# A nanobody against stress-induced-phosphoprotein 1

This site on stress-induced-phosphoprotein 1 from Strongyloidea poses a mixed chemical problem. Its largely helical surface sets glutamates and arginines beside leucines and isoleucines, so a binder must cover nonpolar patches without stranding charges away from water. All structures and binding effects described here are computed, not measured.

The target sequence: MTGENCIKRDPKFVKGYIRKGAVLTAMREWTKAKRAYEDALTIDPSNVEAIEGLRNCFCSNDEDPEKARERALEDPEVQAILRDLGMRLLLEQMSQDPGAVREHLQNPDIAAKLLKLREAGIIQMR

The starting nanobody: QVQLQESGGGLVQPGGSLRLSCAASGTTFSLFATGWYRQAPGKERELVASIVTPAFIFYAESVEGRFTISRDNVKNTLYLQMNSLKPEDTAMYYCRDFSSGSWGQGTQVTVSS

In silico complex, binder last:
């Protein structure tokens, strides 16, 4: 269950917003993570977990997107993902059938690899 | 290691067109995720366009609508079609293979009247 489901059931629950922010941070969704932590701070302005989470998002958001992309492209793991024949076939499938994205994202290893490619600016996933 | 060789640069008047090619050799490994960069004198090298598949293409704002990136998987060659060229497009153009991190040696594009 995602942190969004918890928030829908009890939108005043500060821990639900913090959990949402942590999940979005792990997914490298910095703008959405920032918003989730800001919502938690609206309810509890002194919450240490939300303050630290928001600080991490600001540090990440201050980097020039072009420099962040170039750093990601130098990562040997990104290079290995792009050499992998299975990942190449998957990326071709996603191009031909966008619905296939949801099926592949159920595999946490594949989801992590796709997120690394998104951070590198090589693919877009909205 | 992938070896990359650019070609197709040259001198062109504003409004003109050029097609750059980047041929890959030195391995049986086919090009996949690739891009074109450019570096003007006194500036940092910048990504101009990249392609993983036809659905995952990126263009810098300064070239969108004027440049088209493509890849021929049979010839193992990356292309950059550059239309409506402007003096500010003057730069050394490099191709890059993202799978290996390899760079070509570059081809000069000069746009002047």
């Amino acid at each position: 269950m995602t942190g969004e489901n918890c928030i829908k059931r009890d939108p005043k629950f500060v821990k639900g917003y913090i959990r949402k922010g942590a999940v979005l941070t792990a997914m490298r969704e910095w703008t959405k993570a920032k918003r989730a932590y800001e919502d938690a701070l609206t309810i509890d302005p002194s919450n240490v977990e939300a303050i630290e989470g928001l600080r991490n998002c600001f540090c990440s958001n201050d980097e020039d997107p072009e420099k962040a992309r170039e750093r990601a492209l130098e990562d040997p793991e990104v290079q290995a993902i792009l050499r992998d024949l299975g990942m190449r076939l998957l990326l071709e499938q996603m191009s031909q059938d966008p619905g296939a994205v949801r099926e592949h994202l159920q595999n946490p290893d594949i989801a992590a690899k796709l997120l690394k490619l998104r951070e590198a600016g090589i693919i877009q996933m909205r | 290691q992938v070896q990359l060789q650019e070609s197709g640069g040259g001198l062109v008047q504003p409004g003109g067109s050029l097609r750059l090619s980047c041929a890959a050799s030195g391995t049986t490994f086919s090009l996949f995720a690739t891009g074109w960069y450019r570096q003007a004198p006194g500036k940092e090298r910048e990504l101009v366009a990249s392609i993983v598949t036809p659905a995952f293409i990126f263009y810098a704002e300064s070239v969108e609508g004027r440049f088209t990136i493509s890849r021929d998987n049979v010839k193992n060659t990356l292309y950059l079609q550059m239309n409506s060229l402007k003096p500010e497009d003057t730069a050394m153009y490099y191709c890059r293979d993202f799978s290996s991190g390899s760079w070509g040696q570059g081809t000069q594009v000069t746009v002047s009247s």

Numbering is sequential along each chain, not an antibody scheme. Each step makes replacements in the parent sequence, meaning the best design so far.

## CDR2 and the base of CDR3

Carrying F56W, R96N and F98G, the modelled complex appears far less stable than with the parent sequence. No reliable pose emerges. In the parent, binder Phe56 rests on target Met94 and Ile123, Arg96 pairs with target Glu70, and Phe98 covers target Leu73 and Ile122. Losing a charge and a ring together may be too much.

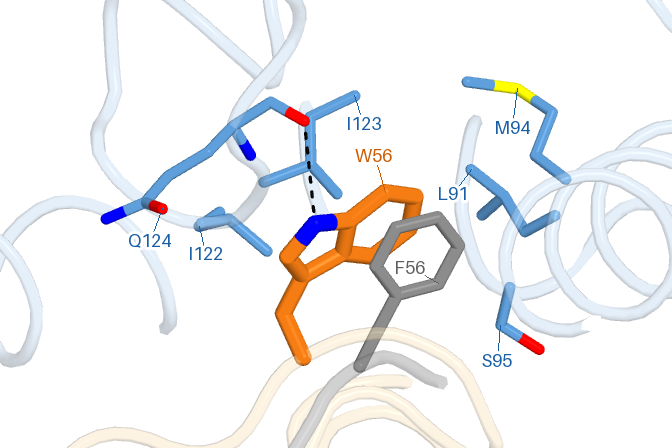
F56W near target Met94 and Ile123, with the old side chain gray, the new one orange and target residues blue. Each close-up shows one of several predicted models, with close polar atoms joined by dashes; the text goes by what most predictions agree on, which may be fewer bonds.

The F56W, R96T, S100N variant is predicted to perform on par with the parent, which stays. The larger Trp56 spreads onto target Leu91, Ser95 and Gln124 and hydrogen-bonds to the Gln124 backbone, perhaps offsetting the salt bridge that Thr96 gives up. Binder position 100 only grazes target Gln79 either way.

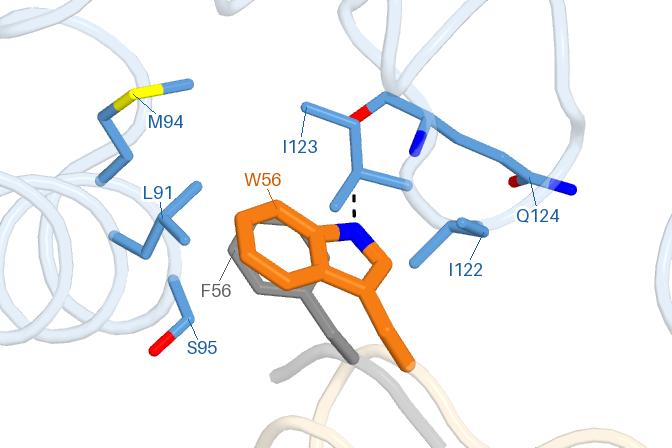
F56W beside target Leu91, Met94, Ser95, Ile123 and Gln124.

Together, P54S and I57T seem to help predicted binding, and both are carried forward. Binder Pro54 has no lasting contact, whereas Ser54 hydrogen-bonds to target Glu92, including through the backbone, where proline lacks an amide hydrogen. Thr57 merely brushes target Arg69, while binder Glu44 gains a salt bridge to target Lys67. Neither replacement is tested alone.

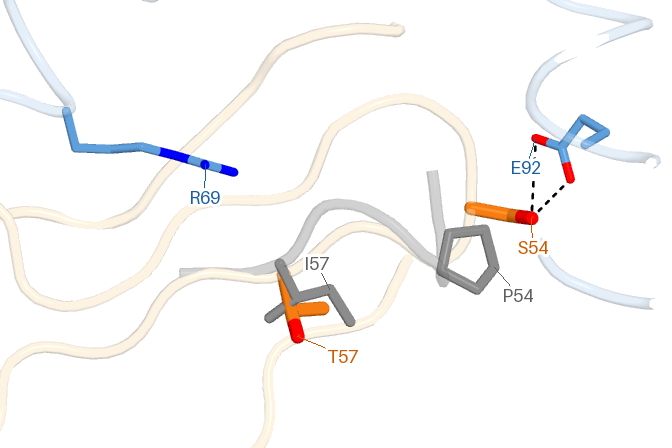
P54S and I57T with target Arg69 and Glu92, the old binder laid onto the new pose.

With S54D, A55P and F98Y, the binder is expected to bind far worse, and the parent stands. The pose is uncertain, but Asp54 would bring a negative charge toward target Glu92, Pro55 would constrain the loop near target Ser95, and Tyr98 would add a hydroxyl near target Leu73.

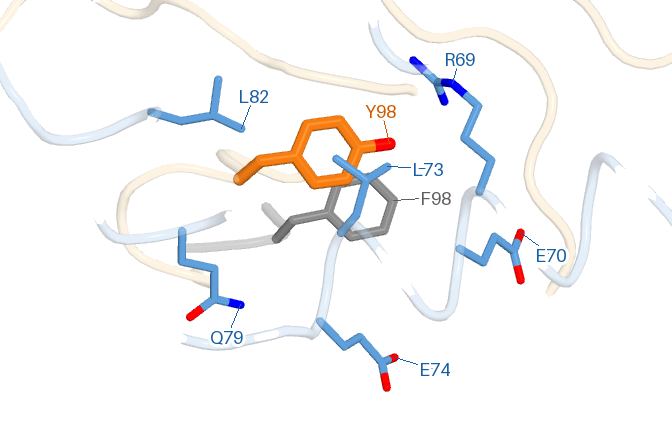
F98Y among target Glu70, Leu73, Glu74 and Leu82.

## The aromatic contacts and their neighbours

The combination F32E, A55K and F58Q pushes predicted binding sharply downward and is dropped. No dependable pose results. The parent's Phe32 lies on target Leu82 and Arg88, and its Phe58 on target Pro65, Glu66 and Arg69; polar substitutes plausibly cover these surfaces poorly. Binder Ala55 has little contact to lose.

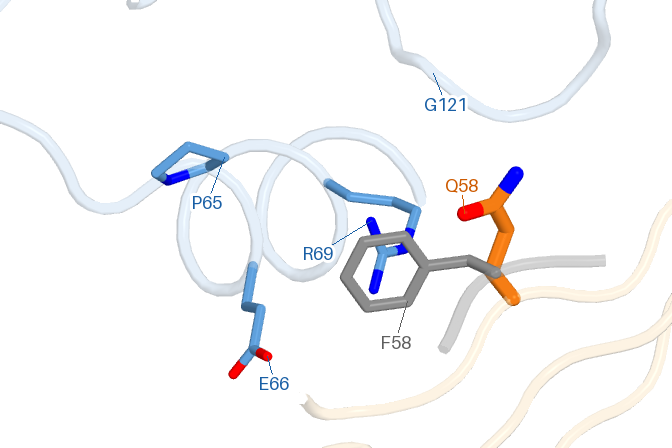
F58Q near target Pro65, Glu66 and Arg69.

Given S54K and R96F, the modelled complex appears much less stable, with no trustworthy pose, so neither is kept. Binder Ser54's hydrogen bonding is removed along with Arg96, which in this parent bridges target Glu70 and Glu74. A phenyl ring offers those carboxylates no partner.

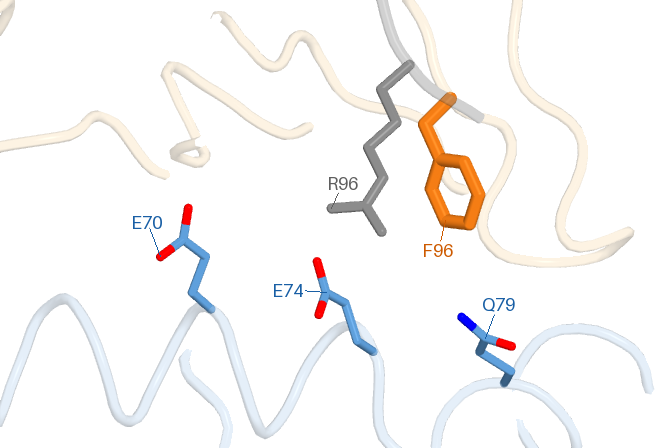
R96F near target Glu70, Glu74 and Gln79.

The S50F, T53V, F58H variant performs far worse in prediction and is discarded. Phe50 trades a hydrogen bond to target Arg69 for packing on it and target Leu73. Val53 loses threonine's snug fit against target Leu91 and Glu92. His58 reaches the target Gly121 backbone but leaves Pro65 and Glu66. The new contacts apparently do not repay the losses.

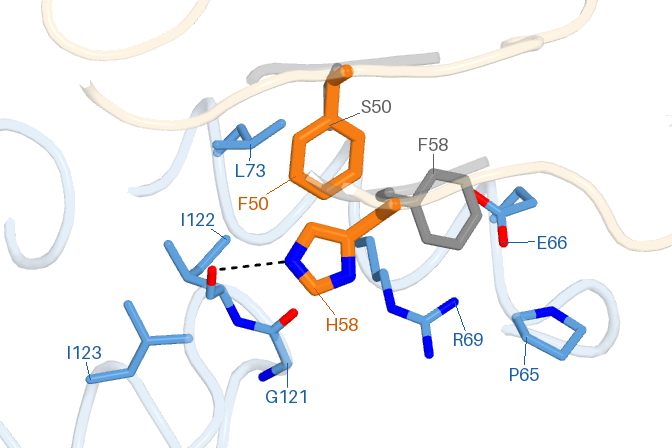
F58H and S50F with target Glu66, Arg69, Leu73 and Gly121.

Pairing F58Y with F98A seems to hurt computed binding badly, leaving the parent in place. Without a credible pose, the cause is an inference: Tyr58 retains a ring for the target's Arg69 patch, whereas Ala98 removes the ring covering target Leu73.

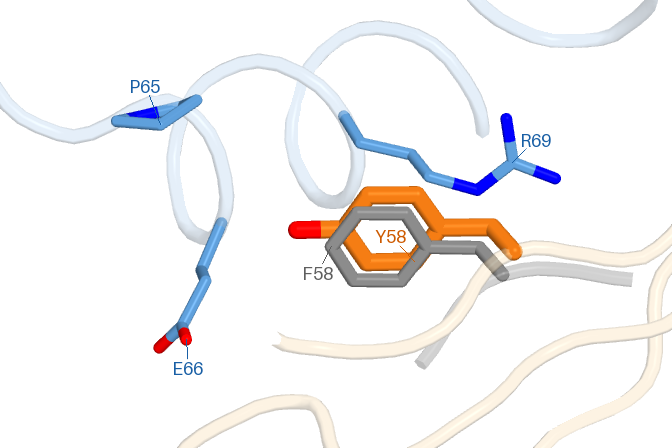
F58Y beside target Pro65, Glu66 and Arg69.

F29D, S54P and F58S are expected to make the nanobody bind worse, and are set aside. Binder position 29 has no steady contact before or after. Pro54 gives up hydrogen bonding to target Glu92, and the small Ser58 hydrogen-bonds to target Arg69 but uncovers Pro65 and Glu66.

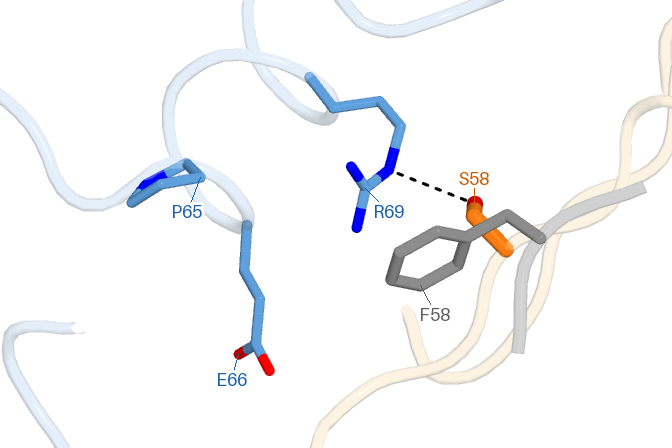
F58S near target Pro65, Glu66 and Arg69.

A55V, F56Y and F98Y drive predicted binding steeply downward, so the parent stays. Val55 settles on target Ser95, Tyr56 exchanges target Leu91 for Gln124, and Tyr98 still covers target Leu73. These modest shifts hardly explain the drop, though binder Tyr37 also loses target Glu70, and Glu44 loses target Lys67.

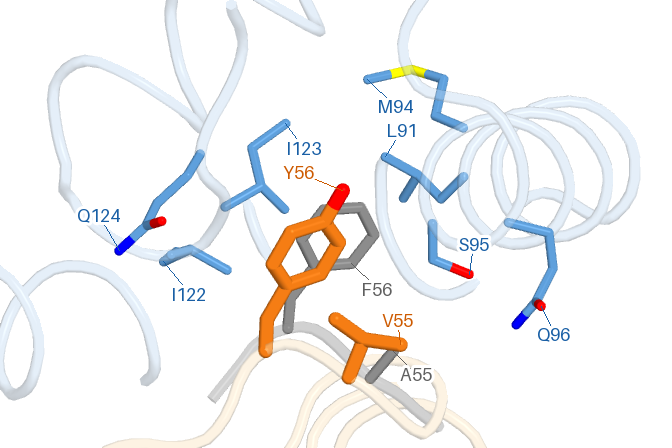
F56Y and A55V near target Leu91, Ser95, Ile123 and Gln124.

Carrying F32V and F56Y, the predicted complex appears less stable and is not retained. Val32 still touches target Leu82 and Arg88, though with less surface to offer. Tyr56 again leaves target Leu91, suggesting that the hydroxyl shifts the ring, and binder Leu47 and Ser50 release target Arg69.

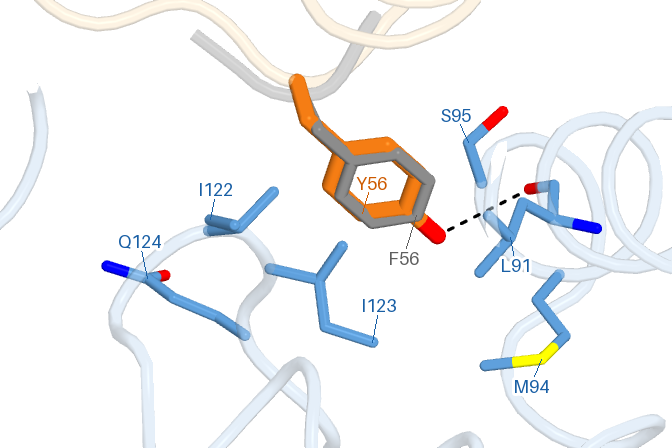
F56Y beside target Leu91, Ser95 and Ile123.

## CDR3 and CDR1 along the target helices

The R96Y, F98Y variant is computed to perform far worse than the parent, which remains. Tyr96 offers a neutral hydrogen bond to target Glu74 in place of arginine's charge pairing with Glu70 and Glu74. Tyr98 keeps target Leu73 and adds a backbone hydrogen bond to target Gln79. Lost charge may contribute, although Thr96 was tolerated alongside Trp56.

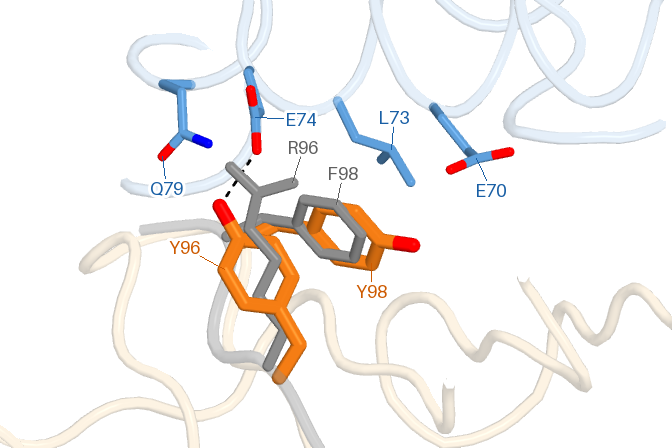
F98Y and R96Y with target Glu70, Leu73, Glu74 and Gln79.

S30P, S99L and G101N seem to help modelled binding and become part of the parent sequence. Leu99 gives up serine's hydrogen bond to target Gln79 but packs against Gln79, Leu82 and Arg83, preserving the backbone bond to Arg83. That nonpolar coverage is the likeliest benefit, since Pro30 only skims target Arg88 and Asn101 has no lasting contact.

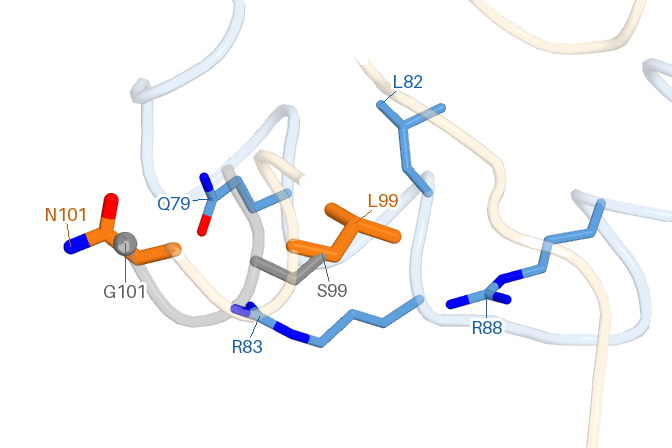
S99L and G101N with target Gln79, Leu82, Arg83 and Arg88.

With F32W, A33G and L99V, the binder is predicted to bind far worse, and the parent is kept. Trp32 moves off target Leu82 and Leu91 toward Glu92, and Gly33 loses alanine's light touch on Leu82. The shorter Val99 loses target Gln79 and the backbone bond to target Arg83. The nonpolar patch looks less well covered.

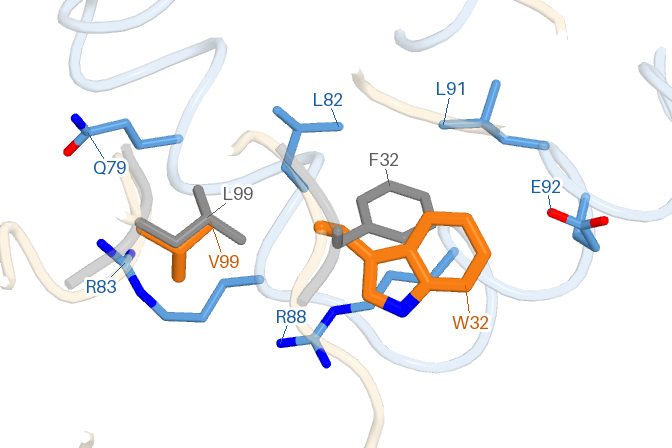
L99V and F32W near target Gln79, Leu82, Arg83, Arg88 and Leu91.

S54P and L99S push expected binding downward and are rejected. Both restore starting residues: Pro54 drops the hydrogen bond to target Glu92, while Ser99 leaves target Leu82 and only grazes Gln79, Arg83 and Arg88. This fits a role for leucine's bulk without isolating it.

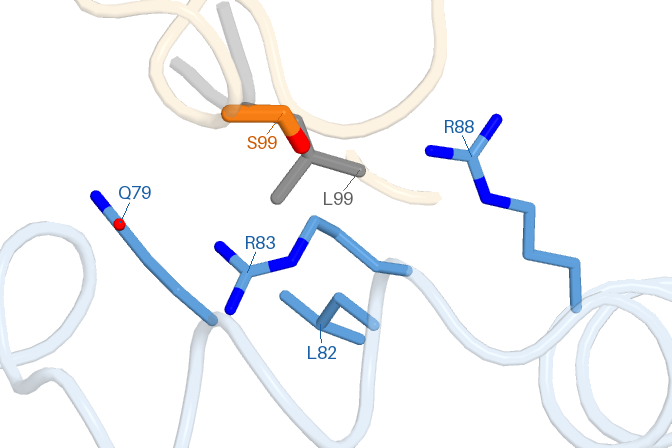
L99S beside target Gln79, Leu82, Arg83 and Arg88.

## CDR2 and the Glu66–Arg69 patch

Carrying V52W and F58Q, the modelled complex appears far less stable, so the parent holds. No convincing pose forms. Tryptophan may be too bulky where binder Val52 meets target Ile122, and Gln58 again removes the ring lying across target Pro65, Glu66 and Arg69.

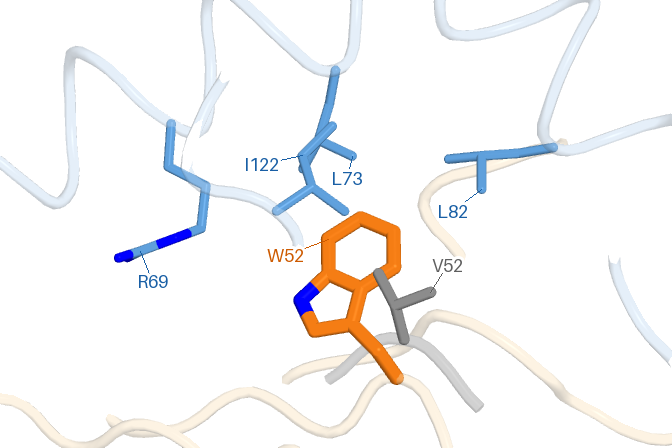
V52W among target Arg69, Leu73, Leu82 and Ile122.

The F29Y, S54K, F58Y variant is predicted to perform better and becomes the parent sequence. Tyr58 leaves target Pro65 but keeps Glu66 and Arg69, and its hydroxyl is the likely donor in a new hydrogen bond to the Glu66 backbone. Tyr29 has no steady contact. Lys54 only brushes target Ser95, so serine's bond to target Glu92 is evidently dispensable here. The earlier setbacks involving Lys54 and Tyr58 may therefore reflect their companions, R96F and F98A.

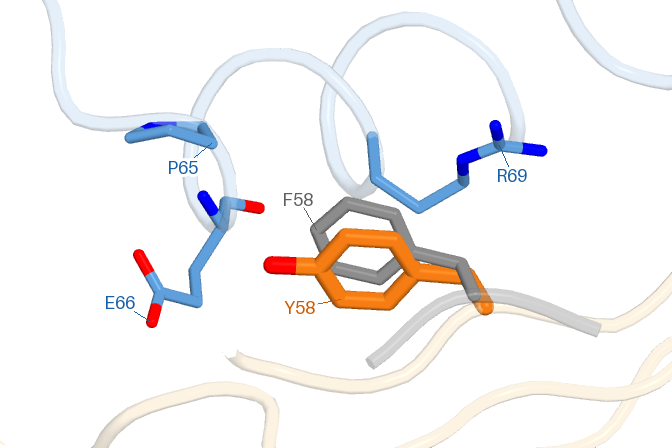
F58Y with target Pro65, Glu66 and Arg69.

## What the target asks of a binder

The best design overall carries F29Y, S30P, P54K, I57T, F58Y, S99L and G101N. It is predicted to bind far better than the start, with a confidently modelled interface.

Its sequence: QVQLQESGGGLVQPGGSLRLSCAASGTTYPLFATGWYRQAPGKERELVASIVTKAFTYYAESVEGRFTISRDNVKNTLYLQMNSLKPEDTAMYYCRDFLSNSWGQGTQVTVSS

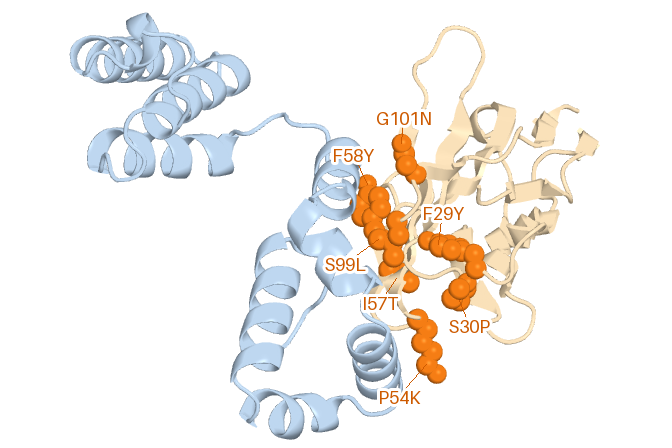
The whole final complex, target pale blue and binder pale orange, with side chains that differ from the start as orange spheres.

The predictions favor nonpolar coverage edged with polar partners. Binder Phe32 and Leu99 cover the target's Leu82 region, Phe98 covers target Leu73, and Val52 and Phe56 meet target Ile122 and Ile123. Position 58 suits an aromatic ring on target Glu66 and Arg69, with tyrosine adding a backbone hydrogen bond. Binder Arg96 and Tyr37 answer the target's Glu70–Glu74 patch, binder Arg71 and Asn73 engage target Glu92, and binder Thr53 hydrogen-bonds to target Ser95. Position 54 accommodates serine or lysine.

The predictions discourage replacing Phe32 or Phe98, shrinking Leu99, and placing a ring at 96, tyrosine at 56, proline at 54 or a small polar residue at 58. Because replacements always come in combination, these are leanings rather than proven effects of single residues.